Client: My target is the exodeoxyribonuclease 7 small subunit from Actinomycetes: MTNAGTDDANADVREFGYERARDELVNVVKMLEQGGLDLDDSLQLWERGEALAQRCEEHLAGARERVEQALSLTDDEDEDDEYEDEDED

My starting design is a 75-residue minibinder: SPEFEKAVDNLADEFIELLRKLGKGNPDAVDELEKELEERIEEIIEEPEDEIEGIIAAFKVMRSILRDLKRALKQ

Here is the predicted structure of the unmutated complex.
Amino acid sequence: MTNAGTDDANADVREFGYERARDELVNVVKMLEQGGLDLDDSLQLWERGEALAQRCEEHLAGARERVEQALSLTDDEDEDDEYEDEDED
Amino acid sequence: SPEFEKAVDNLADEFIELLRKLGKGNPDAVDELEKELEERIEEIIEEPEDEIEGIIAAFKVMRSILRDLKRALKQ
Repeated sequence: MTNAGTDDANADVREFGYERARDELVNVVKMLEQGGLDLDDSLQLWERGEALAQRCEEHLAGARERVEQALSLTDDEDEDDEYEDEDED
Repeated sequence: SPEFEKAVDNLADEFIELLRKLGKGNPDAVDELEKELEERIEEIIEEPEDEIEGIIAAFKVMRSILRDLKRALKQ
């Protein structure tokens, strides 16, 4: 048995906003802490909790970065646009 | 909050059982990683600024421990 395809079960987490990821993380923790799950269910829940926790951290880090950019003043407004609209051709 | 501390302790206990099942090929590594897990979980419980941040930190520790276990099993 390999771990191929396991990431597909949690691909929806990439679309979650912070509150949804947080709420689902709390639910996963409640299910795991109760115990009594078989191995396969425990593995699936643990992997989902890890994905949710990472998603929450991404949102928190992004928010922190946005605050720092807002405080860094106008020079950050004029950075090059390397990550978006250059593919219009 | 005592409910948060109990939840994190229970989560760590369940993770240790998972770690033992996954690490049967290298029980010495499992023993060391369990000890590190318990130390890192204790630190999270002792600094409870934000319960969600504590839960996130717990999963980050667990992910790091699983990566170390995978390396120990491959080597």

How does it sit?

Consultant: Its first and third helices lie against a helical face of the target. Binder Phe15, Leu18, Phe59 and Met62 gather around target Trp46, while binder Lys60 and Arg63 form salt bridges with target Glu57 and Glu50. All structures and outcomes here are computed, not measured. Each variant is compared with the parent sequence, the best design so far.

Client: What does K6N/L11R/L22T do to the strength of the complex?

Consultant: It is predicted to weaken it greatly, leaving no reliable binding arrangement. In the parent, binder Leu11 and Leu22 cover target Leu32 and Leu43, while Lys6 only grazes target Glu33. Putting charged and polar groups against those leucines may be costly, though no swap is isolated.

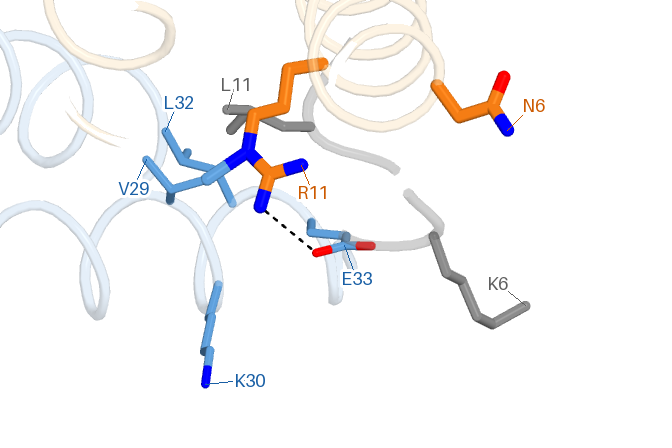
L11R and K6N near target Val29, Lys30, Leu32 and Glu33, with old side chains gray, new ones orange and target residues blue. Dashes in these pictures mark polar contacts in a single prediction; only those that persist from model to model count as bonds in the text.

Client: Does E14F/I56S/R63G weaken or strengthen binding?

Consultant: It weakens predicted binding severely, and the placement becomes uncertain. The swaps replace binder Glu14 beside target Gly35, shrink the isoleucine covering target Ala53 and Cys56, and remove the salt bridge to target Glu50. Any could contribute.

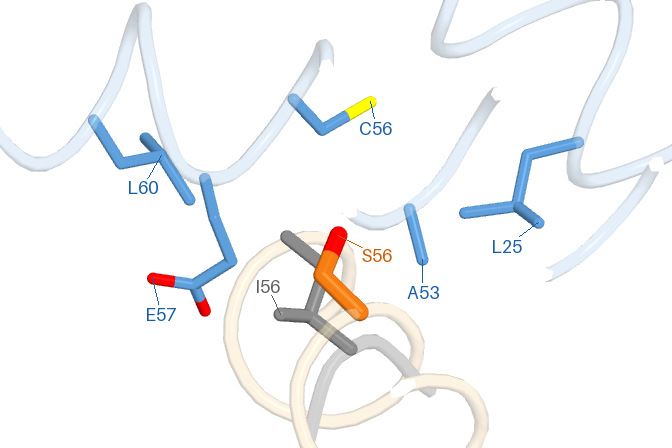
I56S beside target Leu25, Ala53, Cys56, Glu57 and Leu60.

Client: What is the expected binding outcome of K70N?

Consultant: Probably diminished binding. Neither side chain at this third-helix position touches the target consistently. Binder Leu18 loses its contact with target Trp46, but the contacts don't explain why.

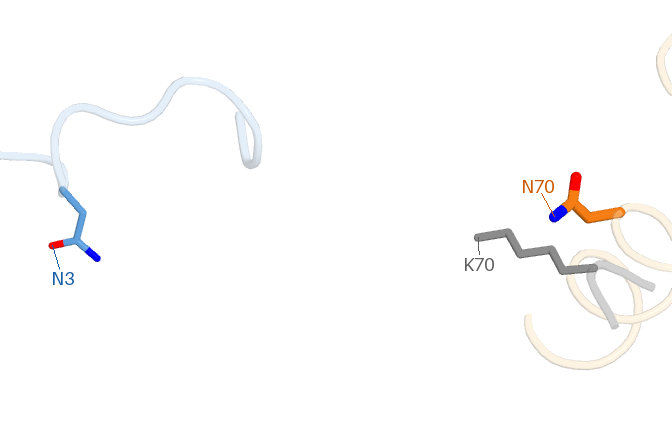
K70N with target Asn3.

Client: Is E14D/F15Q/L22E a better binder, a worse one, or equivalent?

Consultant: A far worse one in the predictions, with no dependable fit. Besides shortening binder Glu14, it puts polar groups where Phe15 meets target Trp46 and Leu22 meets target Leu43. Losing that nonpolar cover is a plausible cause.

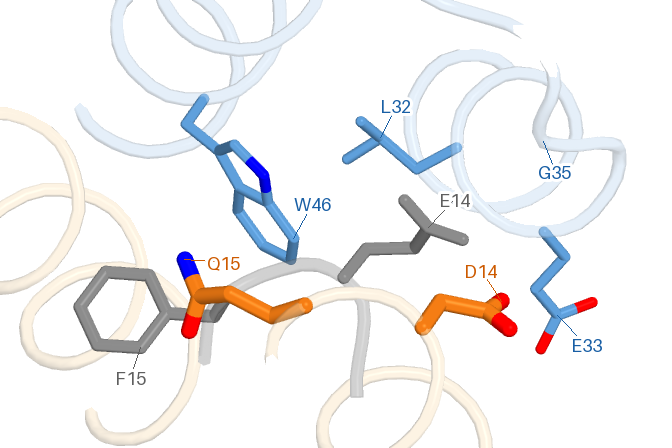
E14D and F15Q near target Leu32, Glu33, Gly35 and Trp46.

Client: Should N10K/F59M/K60I count as a gain-of-binding variant?

Consultant: No, it is predicted to lose binding. Binder Lys10 still touches target Glu33 but lacks the asparagine's hydrogen bond. Met59 keeps target Trp46 while letting go of Leu25 and Val29, and Ile60 trades the salt bridge for packing against target Ala53 and Glu57. The loss can't be assigned to one swap.

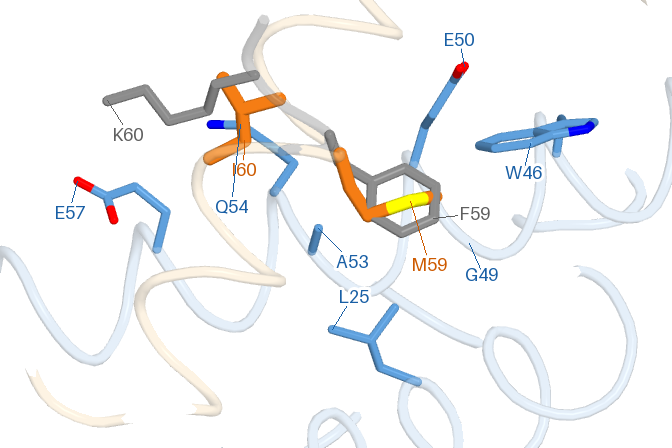
F59M and K60I among target Leu25, Trp46, Gly49, Glu50, Ala53, Gln54 and Glu57.

Client: Does E14L/F15Y/E53N make it bind better?

Consultant: No, modelled binding is much worse, with no trustworthy placement. In the parent, binder Glu14 lies by target Gly35, Phe15 rests against target Trp46, and Glu53 only brushes target Leu60. Tyrosine's hydroxyl might be awkward beside the tryptophan, but the other swaps cloud that inference.

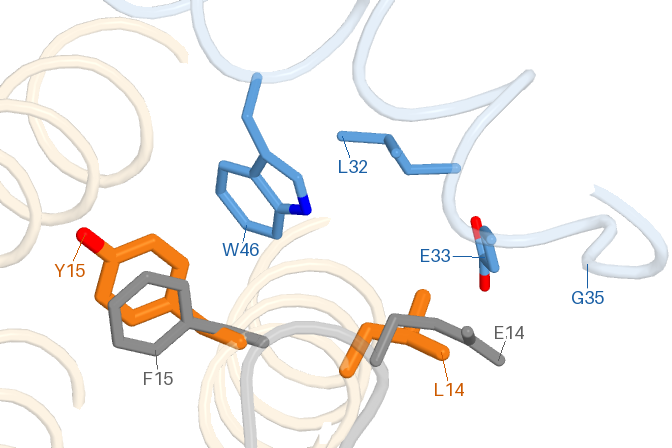
E14L and F15Y near target Leu32, Glu33, Gly35 and Trp46.

Client: How does I55L affect the strength of the complex?

Consultant: It is predicted to strengthen it. Binder Ile55, in the third helix, touches target Leu25, and leucine reaches Val29 as well. Branching farther from the backbone seems to suit this nonpolar patch. This variant becomes the parent sequence.

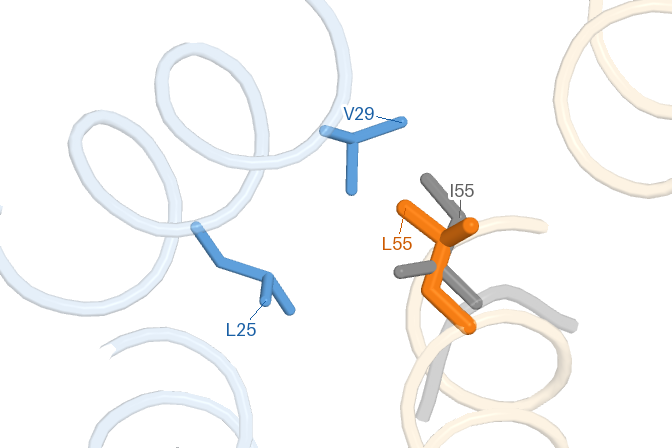
I55L against target Leu25 and Val29.

Client: Does D28E weaken or strengthen binding?

Consultant: Neither; predicted binding is steady. This second-helix position makes no lasting target contact with either acid. Binder Glu53 slips off target Leu60 at no evident cost, and the parent stays.

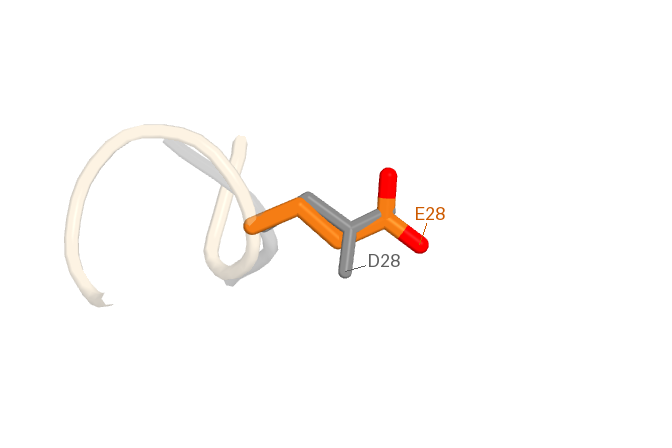
D28E, with no target residue close enough to draw.

Client: What should I expect from I52E?

Consultant: Probably much diminished binding. Binder Ile52 nestles against target Tyr18, Arg22 and Cys56. Glutamate gains a hydrogen bond to Tyr18 and a salt bridge with Arg22 but loses Cys56, and elsewhere binder Asn10 loses its hydrogen bond to target Glu33. The new polar bonds may not repay the cost of taking a charge partly out of water.

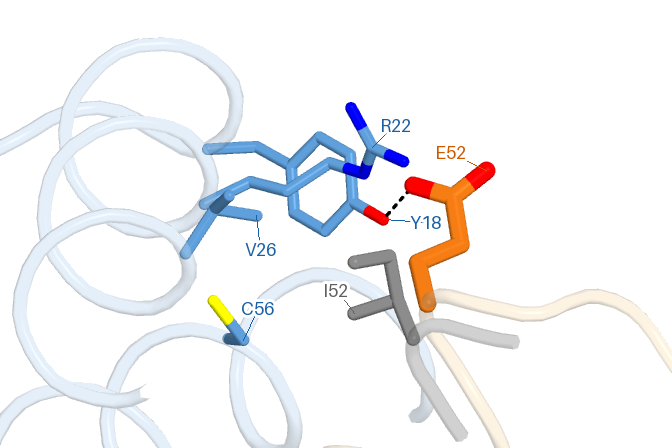
I52E among target Tyr18, Arg22, Val26 and Cys56.

Client: Evaluate L18F/K60L/R63G: better, worse or equivalent?

Consultant: Better, as computed. Binder Phe18 keeps the leucine's contacts with target Leu43 and Trp46 and extends to Leu39 and Ser42. Leu60 lies along target Ala53, Gln54 and Glu57, while Gly63 hardly reaches target Glu50. The old salt bridges at 60 and 63 go, as does binder Asn10's hydrogen bond, yet Phe59 gains target Val28 and Leu66 gains target Leu43. Broader packing may outweigh the losses, though the credit belongs to the set. All three swaps enter the parent sequence.

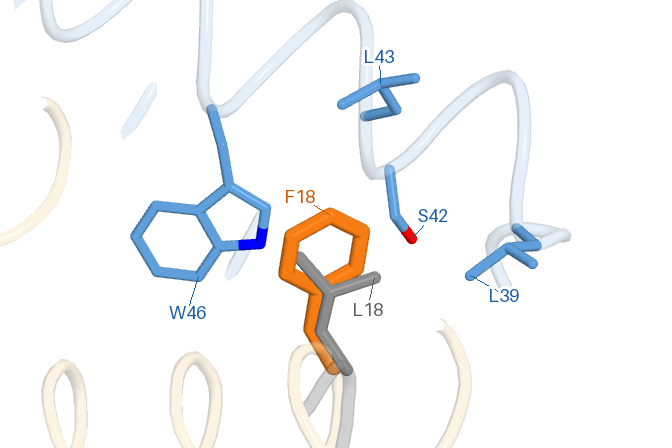
L18F against target Leu39, Ser42, Leu43 and Trp46.

Client: Is E49D a gain-of-binding variant?

Consultant: No, it is neutral in the predictions. This binder loop residue keeps its charge and has no persistent target contact in either form. The parent is unchanged.

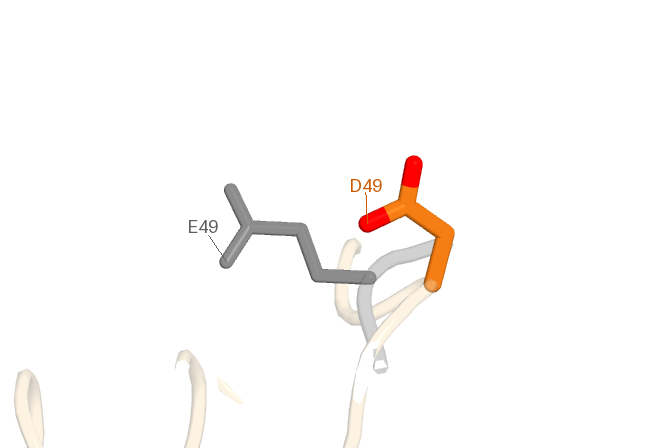
E49D, with no target residue near enough to show.

Client: Does F59M alone make it bind better?

Consultant: No, predicted binding stays about the same. Methionine at binder position 59 keeps target Leu25, Trp46 and Gly49, gives up Val28, Val29 and Leu32, and adds Ala53. A flexible nonpolar chain can apparently stand in for the ring here, but the parent keeps Phe59.

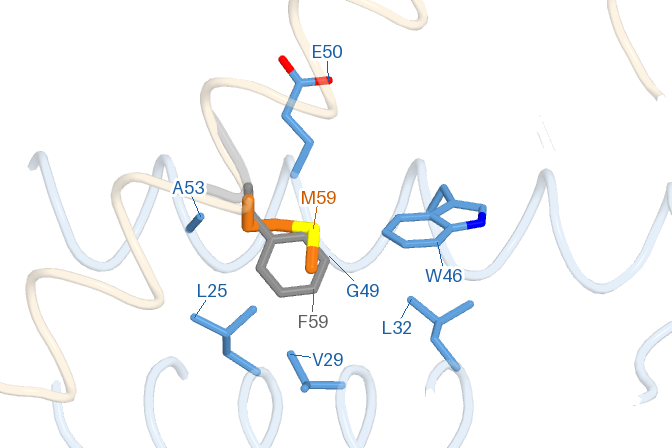
F59M among target Leu25, Val29, Leu32, Trp46, Gly49, Glu50 and Ala53.

Client: What does F59Y do to the strength of the complex?

Consultant: It is predicted to weaken it sharply. Binder Tyr59 keeps most of the ring's contacts and adds a hydrogen bond to the backbone of target Val29, but it loses target Leu32, and binder Leu11 comes off Val29. Since methionine is tolerated, the likely trouble is fitting a polar hydroxyl on a rigid ring into this greasy pocket.

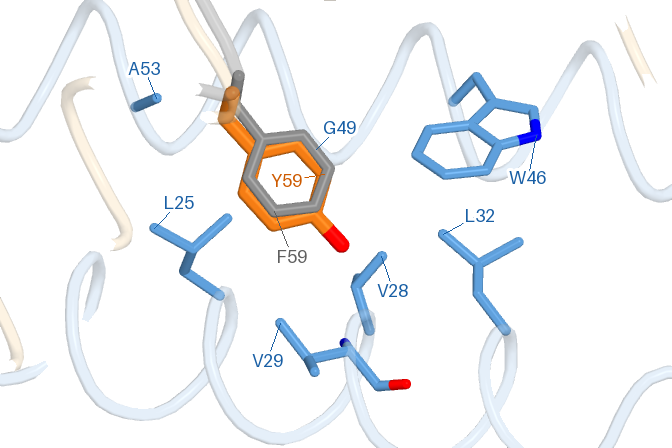
F59Y among target Leu25, Val28, Val29, Leu32, Trp46, Gly49 and Ala53.

Client: Does L55A/M62D/L66N weaken or strengthen binding?

Consultant: It weakens predicted binding drastically, and no convincing complex emerges. In the parent, binder Leu55 covers target Leu25 and Val29, Met62 meets target Trp46, and Leu66 meets target Leu43. Making these small or polar probably strips much of the third helix's hydrophobic grip.

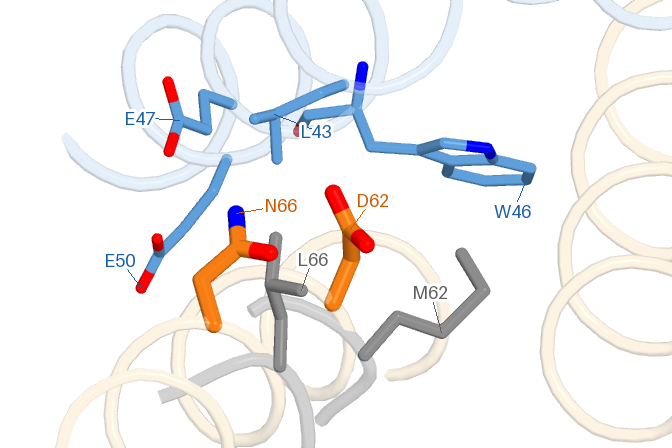
L66N and M62D, laid onto the parent's pose, near target Leu43, Trp46, Glu47 and Glu50.

Client: What is the expected outcome of L11Y/F59Y/G63A?

Consultant: Probably far poorer binding, with the placement unresolved. Binder Leu11 and Phe59 both contact target Val29, Leu32 and Trp46 in the parent, so two tyrosines could crowd that patch. F59Y is already damaging alone, which leaves the effects of Tyr11, and of Ala63 near target Glu50, unclear.

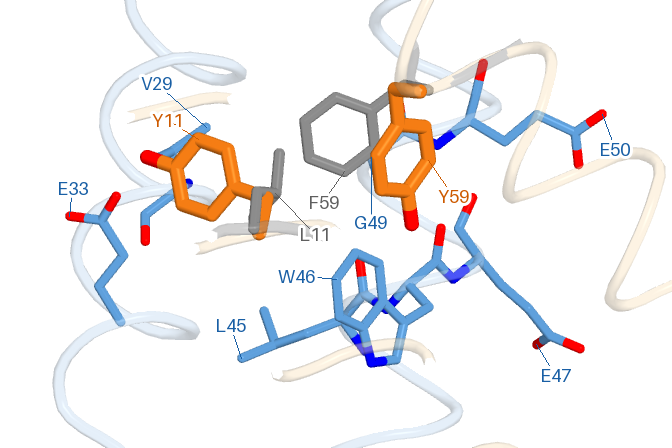
F59Y and L11Y, laid onto the parent's pose, near target Val29, Glu33, Leu45, Trp46, Glu47, Gly49 and Glu50.

Client: Is E14D alone better, worse or equivalent?

Consultant: Equivalent, by prediction. The shorter acid at binder position 14 still touches target Trp46, although binder Leu11 loses target Val29. This hints that the earlier E14D/F15Q/L22E variant suffers from its other swaps, though its parent differs. Glu14 stays.

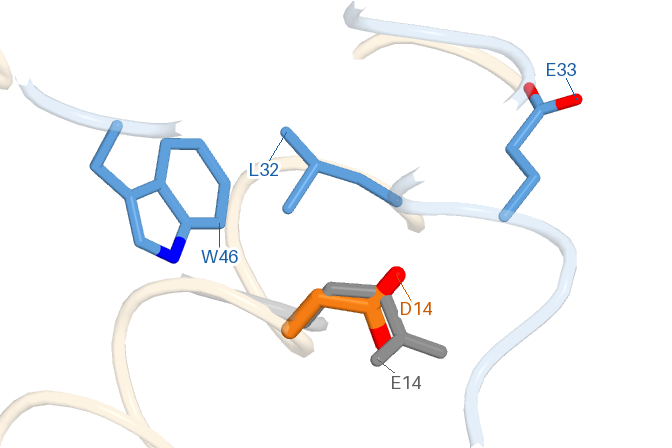
E14D near target Leu32, Glu33 and Trp46.

Client: Should L11M/L66D/R67D count as a gain-of-binding variant?

Consultant: No, it is predicted to lose a great deal of binding. Binder Met11 keeps target Val29 and Trp46 but misses Leu32. Asp66 gives up the leucine's contact with target Leu43, and Asp67 loses the arginine's salt bridge with target Glu50. The added acids may also be repelled by target Glu47 and Glu50, though no swap is isolated.

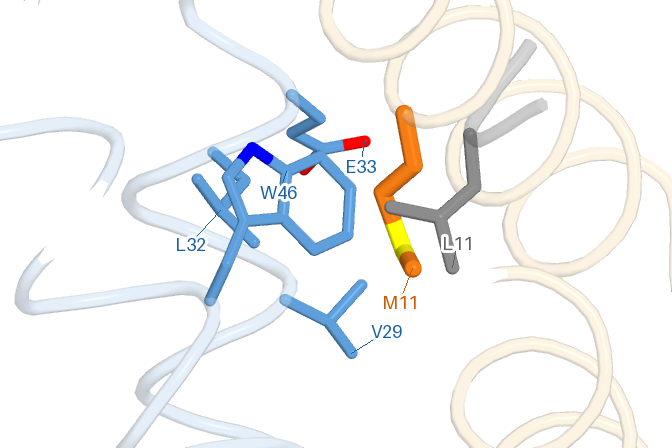
L11M near target Val29, Leu32, Glu33 and Trp46.

Client: Which design comes out best overall?

Consultant: The one carrying L18F/I55L/K60L/R63G: SPEFEKAVDNLADEFIEFLRKLGKGNPDAVDELEKELEERIEEIIEEPEDEIEGLIAAFLVMGSILRDLKRALKQ

It is predicted to bind far better than the starting design, with a confidently modelled interface.

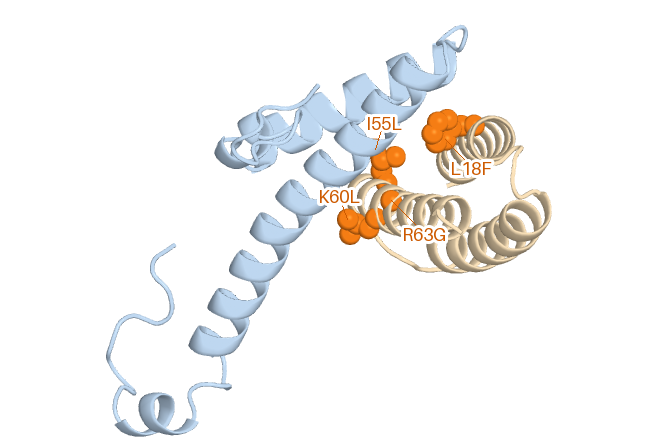
The whole final complex, with the target pale blue, the binder pale orange and side chains that differ from the start as orange spheres.

Client: So what does this target want from a binder?

Consultant: The predictions favor broad nonpolar cover of target Trp46 and the patches on either side. Binder Leu11, Phe15, Phe18, Phe59 and Met62 surround that tryptophan. Phe18, Leu22 and Leu66 cover target Leu39 and Leu43, while Leu55 and Phe59 cover target Leu25 and Val29. Position 55 does better with leucine than isoleucine, and 59 accepts phenylalanine or methionine. Ile52, Ile56 and Leu60 extend the packing from target Arg22 to Glu57.

At the rim, the favored design pairs binder Arg67 and Lys70 with target Glu50 and Glu47, and manages without the original salt bridges at 60 and 63. Exchanging one acid for the other at binder positions 14, 28 or 49 matters little.

The predictions argue against tyrosine at 59, glutamate at 52 and asparagine at 70. Less certainly, because those swaps come in groups, they disfavor polar replacements at 11, 15, 22, 56, 62 and 66, and an acid at 67. On this surface, a new hydrogen bond or salt bridge appears to be a poor trade for well-fitted nonpolar packing.